User: A glutamate on a helix stands out at this site on a dynein light chain from Opisthorchiidae. What surrounds it?

Target: MSEVKMIQSELPEAMEGSAVSYAKDAMKLRTTESEMAKHVKTKMDAAFGKHWHCVVGKNFGSYVTHDPGNYVFFYVDKMAFQISRFG

Starting nanobody: QVQLQESGGGLVQAGGSLRLSCTVSGRTSDNARLGWFRQAAGKGREFVAAMRVELLITYHTDSVKGRFTISKDSAKNTMYLQMNSLKPEDTAVYYCAHTDKDGNVRIAENFDNWGQGTQVTVSS

Folding the sequences together gives this model.
């Protein structure tokens, strides 16, 4: 059972839970980080409207501008997911 | 009804470690949230760490990141707070808390059930 470490979140709790679930599913269903990112972004768009972005990896730095309240960063085990909305 | 009891508090020198335990009894739901809050003299309860149990999501306040780790032993219905590199500023009564309701886990008012607290004192 995968452990999730929430690093930073501006999302409402229900949306936060959805993002985590999509990330867990992506890791079960996809083999590459870019496929995982596409999976999560696509699910977020379908559920919450367009213009979500997702970065997935085990070791990266990032700093982004995003719409207020539309950002989350967490780990599923050792895999980081950065999910934000802008544009 | 859910009952919580903390243990593991005490006096420790700065730089030391303690592990707090919170024994959870009674029936909880698959929406359970468990948390650790602390209260220094003359202050309100401050968020320390929390867990959404079913999803295994953990949260830590910035001042304890890298030093404190929340965890749970599912076999024993026990939640832990491992506290390393303790500082005098960590001195407080530490409470564990529970709710089955949705809500921001960083907010004490969202928790329905509370333990009696355990004192942690960090000397310089």
């Amino acid at each position: 059972m995968s452990e999730v470490k929430m690093i930073q979140s501006e999302l409402p709790e229900a949306m936060e839970g959805s993002a985590v679930s999509y990330a867990k599913d992506a890791m079960k269903l996809r083999t590459t980080e870019s496929e995982m990112a596409k999976h999560v972004k696509t699910k977020m768009d379908a559920a919450f409207g367009k213009h979500w972005h997702c970065v997935v990896g085990k070791n990266f730095g990032s700093y982004v501008t995003h719409d207020p309240g539309n950002y989350v960063f967490f780990y599923v085990d050792k895999m980081a997911f950065q999910i934000s909305r802008f544009g | 009804q859910v009952q919580l009891q903390e243990s593991g508090g005490g006096l420790v020198q700065a730089g030391g470690s303690l592990r707090l335990s919170c024994t959870v009894s009674g029936r909880t739901s698959d929406n359970a949230r468990l948390g650790w809050f602390r209260q220094a003299a003359g202050k309100g309860r401050e968020f320390v760490a929390a867990m959404r149990v079913e999803l295994l999501i953990t949260y830590h306040t910035d001042s304890v990141k890298g030093r404190f780790t929340i965890s749970k032993d599912s076999a024993k219905n026990t939640m832990y707070l491992q506290m390393n590199s303790l500082k005098p500023e960590d001195t407080a009564v530490y409470y564990c808390a529970h709710t089955d309701k949705d809500g921001n886990v960083r907010i004490a008012e969202n928790f329905d059930n509370w333990g009696q607290g355990t004192q942690v004192t960090v000397s310089s």

Reply: That is target E13, in a helical stretch with A14, E16, V20 and K24, beside a strand carrying V4, M6 and I7. Numbering is sequential along each chain, without an antibody scheme. Structures and outcomes here are all computed, and none is confirmed by experiment. Each mutant is compared with the reference, the best design so far.

User: What do R52->G and Y59->R do in the nanobody's CDR2?

Reply: They are predicted to destabilize the complex severely. In the reference, R52 forms a salt bridge with target E16 and hydrogen-bonds to the E13 backbone, while Y59 lies against M6 and E16 and hydrogen-bonds to E16. Glycine cannot replace that charge, and arginine lacks the ring. The mutant has no reliable pose, and the two effects cannot be separated.

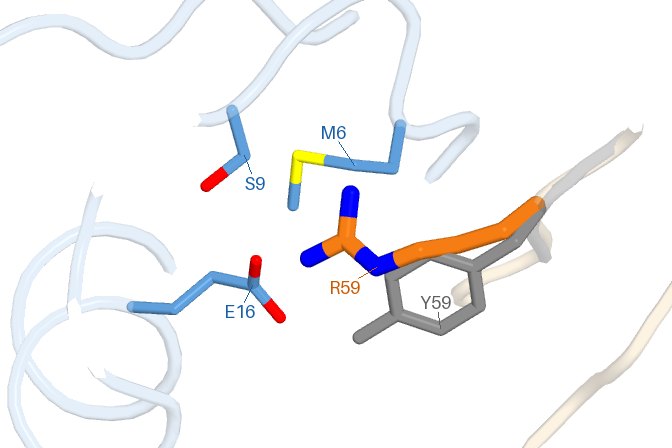
Y59->R overlaid on the reference pose near M6, S9 and E16, with the old side chain gray, the new one orange and target residues blue. Each close-up shows one of several predicted models, with close polar atoms joined by dashes; the discussion ignores those that don't recur across predictions.

User: And I57->S in CDR2 with R106->W in CDR3?

Reply: Predicted binding is far weaker. I57 rests on target V4, M6 and V20, whereas R106 only grazes M6. A small polar serine probably suits that hydrophobic patch poorly, though tryptophan may contribute.

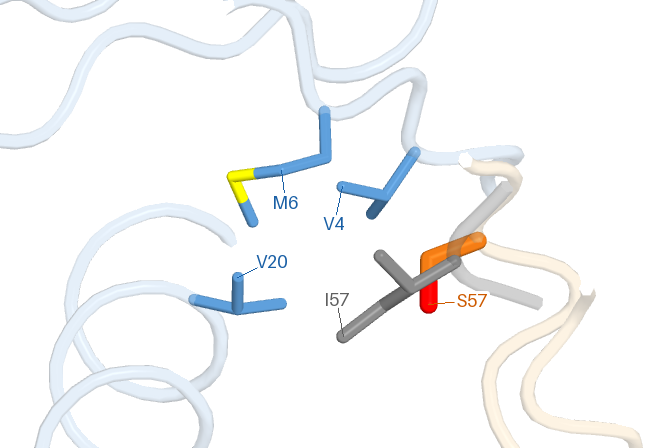
I57->S overlaid on the reference pose near V4, M6 and V20.

User: What about R33->N in CDR1 with L56->N in CDR2?

Reply: The pair is predicted to be strongly deleterious. R33 forms a salt bridge with target E13, which neutral asparagine cannot keep. L56 touches M1 and pairs its backbone with V4. Either change could explain the uncertain pose.

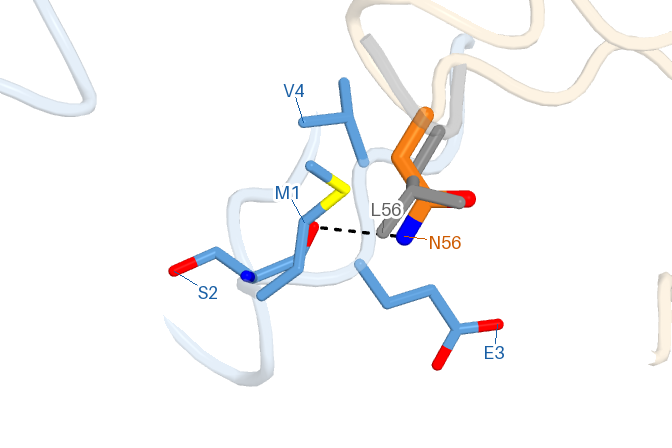
L56->N near target M1, S2, E3 and V4.

User: How do I57->T and T58->H fare?

Reply: Predicted affinity drops sharply, and the placement becomes unreliable. Threonine brings a hydroxyl to the hydrophobic patch, while histidine alters a residue whose backbone hydrogen-bonds to target V4 and M6. Both are plausible causes.

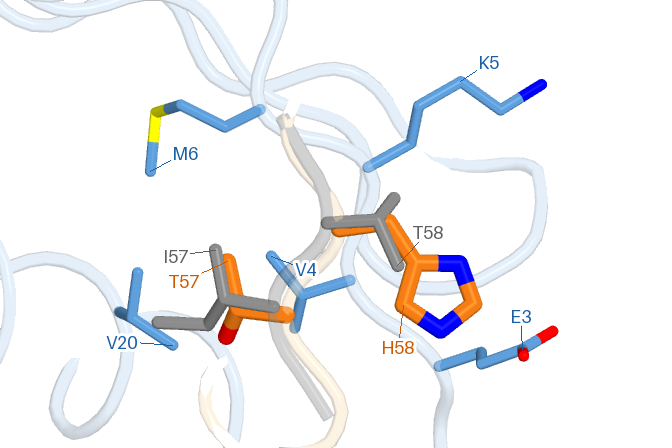
T58->H and I57->T near target E3, V4, K5, M6 and V20.

User: And L55->Q in CDR2 with Y59->W?

Reply: This mutant is far inferior by the score. The L55 backbone hydrogen-bonds to target K24, which glutamine could also do in principle. Tryptophan is bulkier than tyrosine and has no hydroxyl for E16, but without a dependable pose the cause stays open.

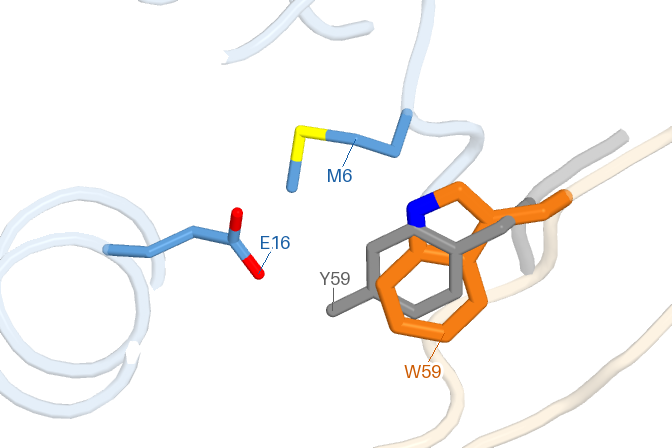
Y59->W near target M6 and E16.

User: What does L56->G do alone?

Reply: It is predicted to be neutral, so the reference stays. Contact with target M1 disappears, but the backbone hydrogen bond to V4 survives. This position seems to work mainly through its main chain.

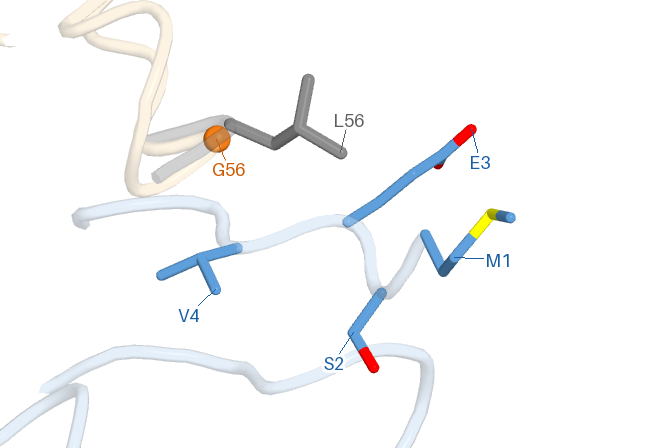
L56->G near target M1, S2, E3 and V4.

User: And Y59->P?

Reply: Predicted binding weakens greatly, with no trustworthy pose. Proline removes the ring that meets target M6 and the hydroxyl available to E16, and it may also distort the backbone.

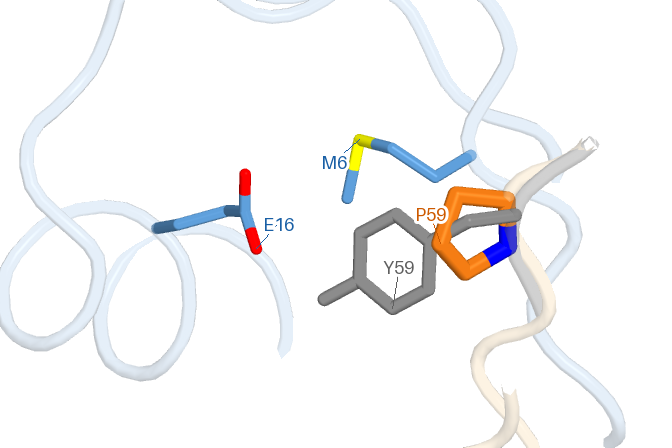
Y59->P overlaid on the reference pose near M6 and E16.

User: What about E54->M in CDR2 with R106->T?

Reply: Predicted affinity is essentially unchanged, and neither is kept. E54 only brushes target M1, as R106 does M6, and their replacements make no consistent contact. Both appear peripheral.

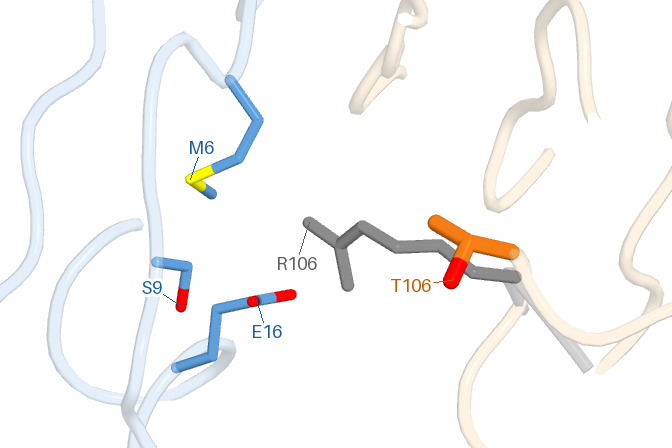
R106->T near target M6, S9 and E16.

User: How about Y59->F with V105->G in CDR3?

Reply: Together they are predicted to be highly deleterious, leaving no convincing pose. Phenylalanine keeps the ring but cannot hydrogen-bond to target E16. V105 hardly touches E13, which points toward the missing hydroxyl, although glycine could also loosen CDR3.

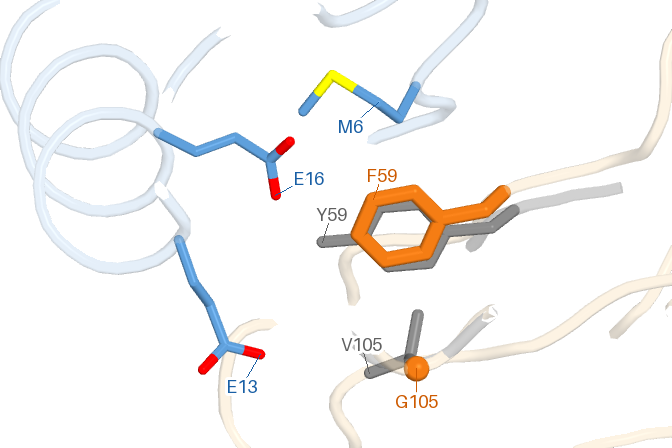
Y59->F and V105->G near target M6, E13 and E16.

User: And Y59->I alone?

Reply: It is predicted to destabilize the complex greatly. Isoleucine is hydrophobic enough for target M6 but offers E16 no hydrogen bond, and the pose is uncertain. Hydrophobicity alone seems insufficient here.

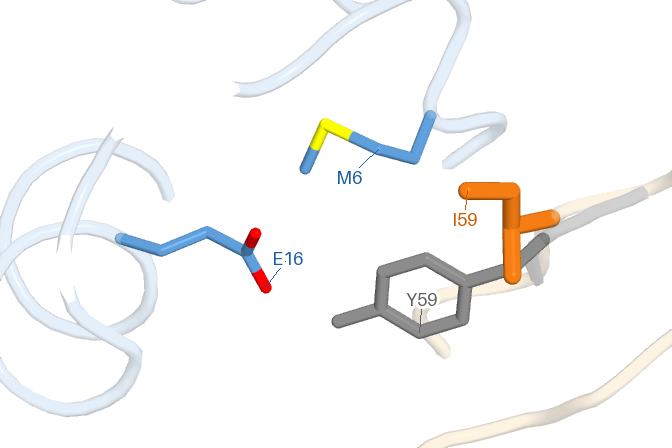
Y59->I near target M6 and E16.

User: What does I57->L do?

Reply: Predicted affinity increases greatly, and this mutant becomes the reference. Leucine meets the same target residues as isoleucine: V4, M6 and V20. The contacts therefore do not explain the gain, though branching one carbon farther from the backbone may fit the patch better.

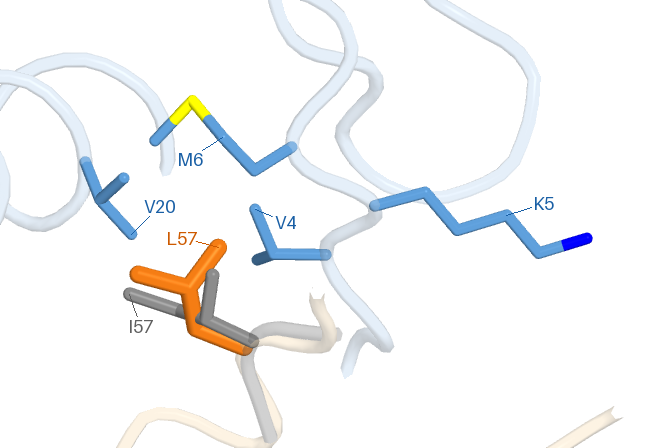
I57->L near target V4, K5, M6 and V20.

User: With L57 in place, what about L56->R and Y59->I?

Reply: Predicted binding is much weaker, with no settled pose. L56 touches target M1 and E3 in this reference, and Y59 still hydrogen-bonds to E16. Y59->I is already very costly alone, so this says little about arginine.

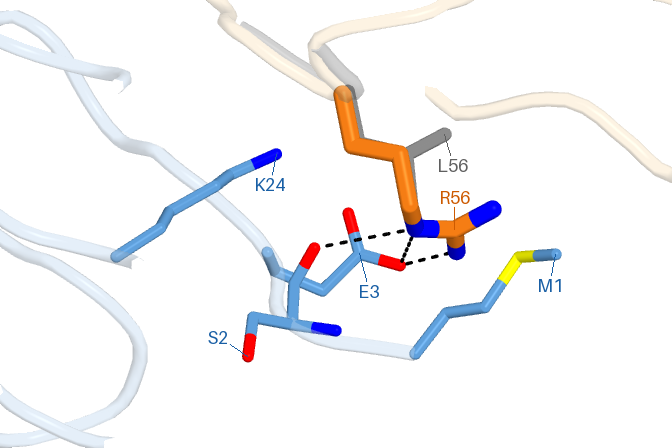
L56->R near target M1, S2, E3 and K24.

User: And Y59->G with D102->G in CDR3?

Reply: By the score, the mutant is far inferior. Removing D102 takes a negative charge away from target E13, which might ease repulsion, but removing Y59 strips away the side chain serving M6 and E16. No reliable pose shows their separate effects.

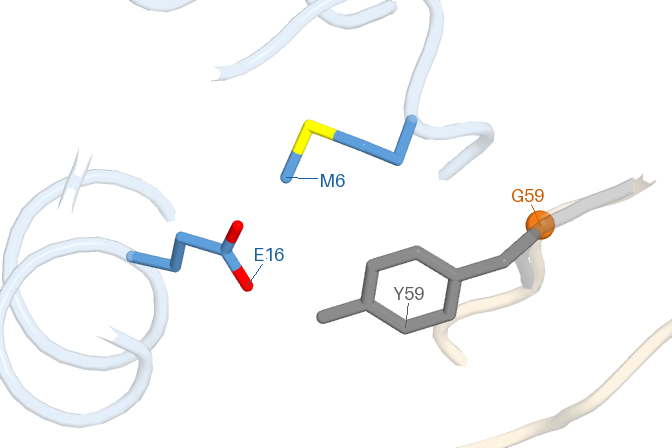
Y59->G overlaid on the reference pose near M6 and E16.

User: How do T58->L and D102->E fare?

Reply: They are predicted to stabilize the complex, and both join L57 in the reference. L58 gives up threonine's extra hydrogen bond to the target V4 backbone, but keeps the main-chain pairing with V4 and M6 and gains contact with E3. The longer E102 still sits near the like charge of E13, yet now packs against E13 and A14 and hydrogen-bonds to the A14 backbone. Either or both could supply the gain.

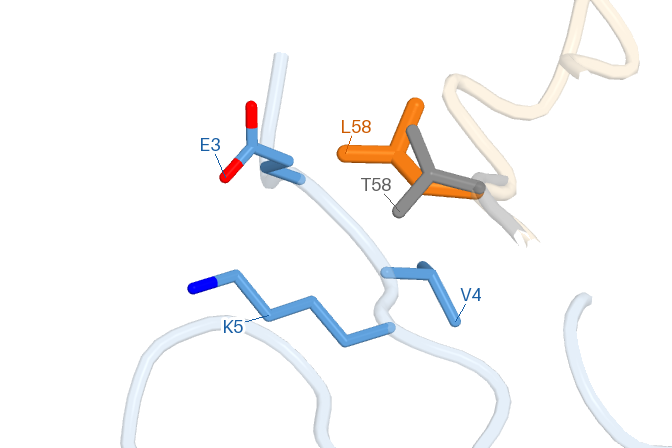
T58->L near target E3, V4 and K5.

User: What about R52->Y?

Reply: Predicted affinity decreases steeply, and the pose becomes doubtful. In this reference, R52 lies against target E13 and hydrogen-bonds to its backbone. A rigid, neutral ring probably cannot match arginine's reach and charge on this acidic surface.

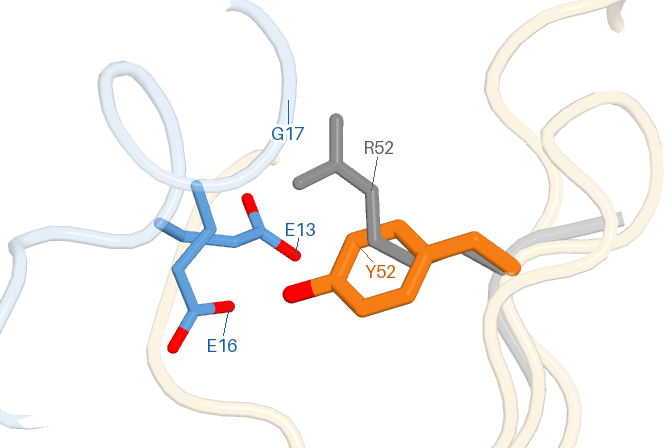
R52->Y overlaid on the reference pose near E13, E16 and G17.

User: And L55->S with Y59->F?

Reply: A large predicted loss of affinity follows, with no dependable pose. L55 now touches target V20 as well as bonding to K24, and serine offers less nonpolar surface. Phenylalanine again lacks the hydroxyl for E16, but neither substitution is isolated.

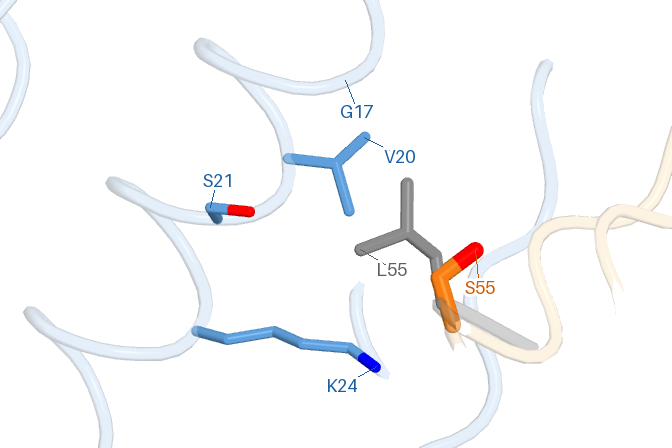
L55->S overlaid on the reference pose near G17, V20, S21 and K24.

User: What does V105->Y do?

Reply: It is predicted to be deleterious, so the reference stays. Where valine only skims target E13, tyrosine hydrogen-bonds to E16, but Y59 stops packing against E16. The new bond may come at the expense of a more useful contact.

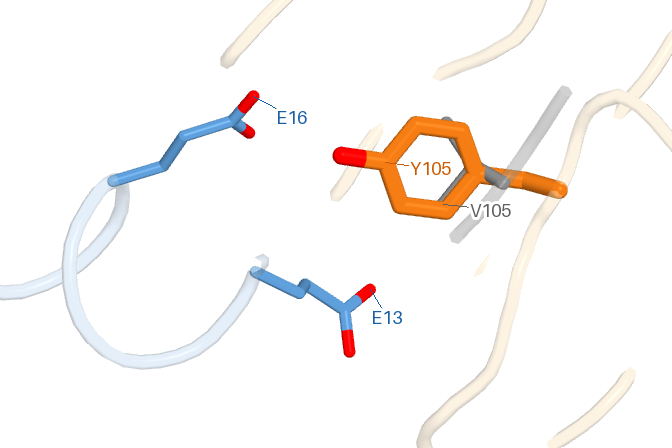
V105->Y near target E13 and E16.

User: Which design is best overall?

Reply: The one carrying I57->L, T58->L and D102->E. It has a confidently modelled interface and far stronger predicted binding than the start.

Final nanobody: QVQLQESGGGLVQAGGSLRLSCTVSGRTSDNARLGWFRQAAGKGREFVAAMRVELLLLYHTDSVKGRFTISKDSAKNTMYLQMNSLKPEDTAVYYCAHTDKEGNVRIAENFDNWGQGTQVTVSS

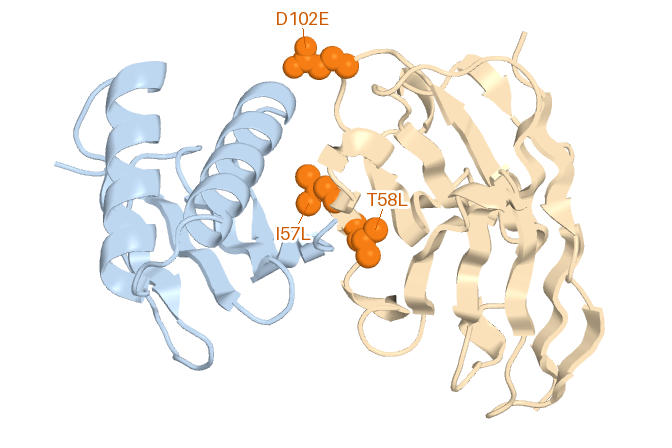
The final complex, with the target pale blue, the nanobody pale orange and side chains that differ from the start as orange spheres.

User: What does this target want from a binder?

Reply: The predictions favor a CDR2 that pairs its backbone with the target strand through positions 56 and 58 and places leucine at 57, on V4, M6 and V20. They favor tyrosine at 59, with a ring for M6 and a hydroxyl for E16; every mutant replacing it fares far worse, though only proline and isoleucine appear alone.

At target E13, the preferred design has R52 against the backbone and R33 forming a salt bridge, the latter with less direct evidence. L55, framework K65 and CDR3 G103 add hydrogen bonds to K24, I7 and E13, respectively. L58 and E102 are favored as a pair, while positions 54, 56 and 106 tolerate some change.

The predictions argue against replacing R52 or Y59, against tyrosine at 105 and, less certainly, against small polar side chains at 57.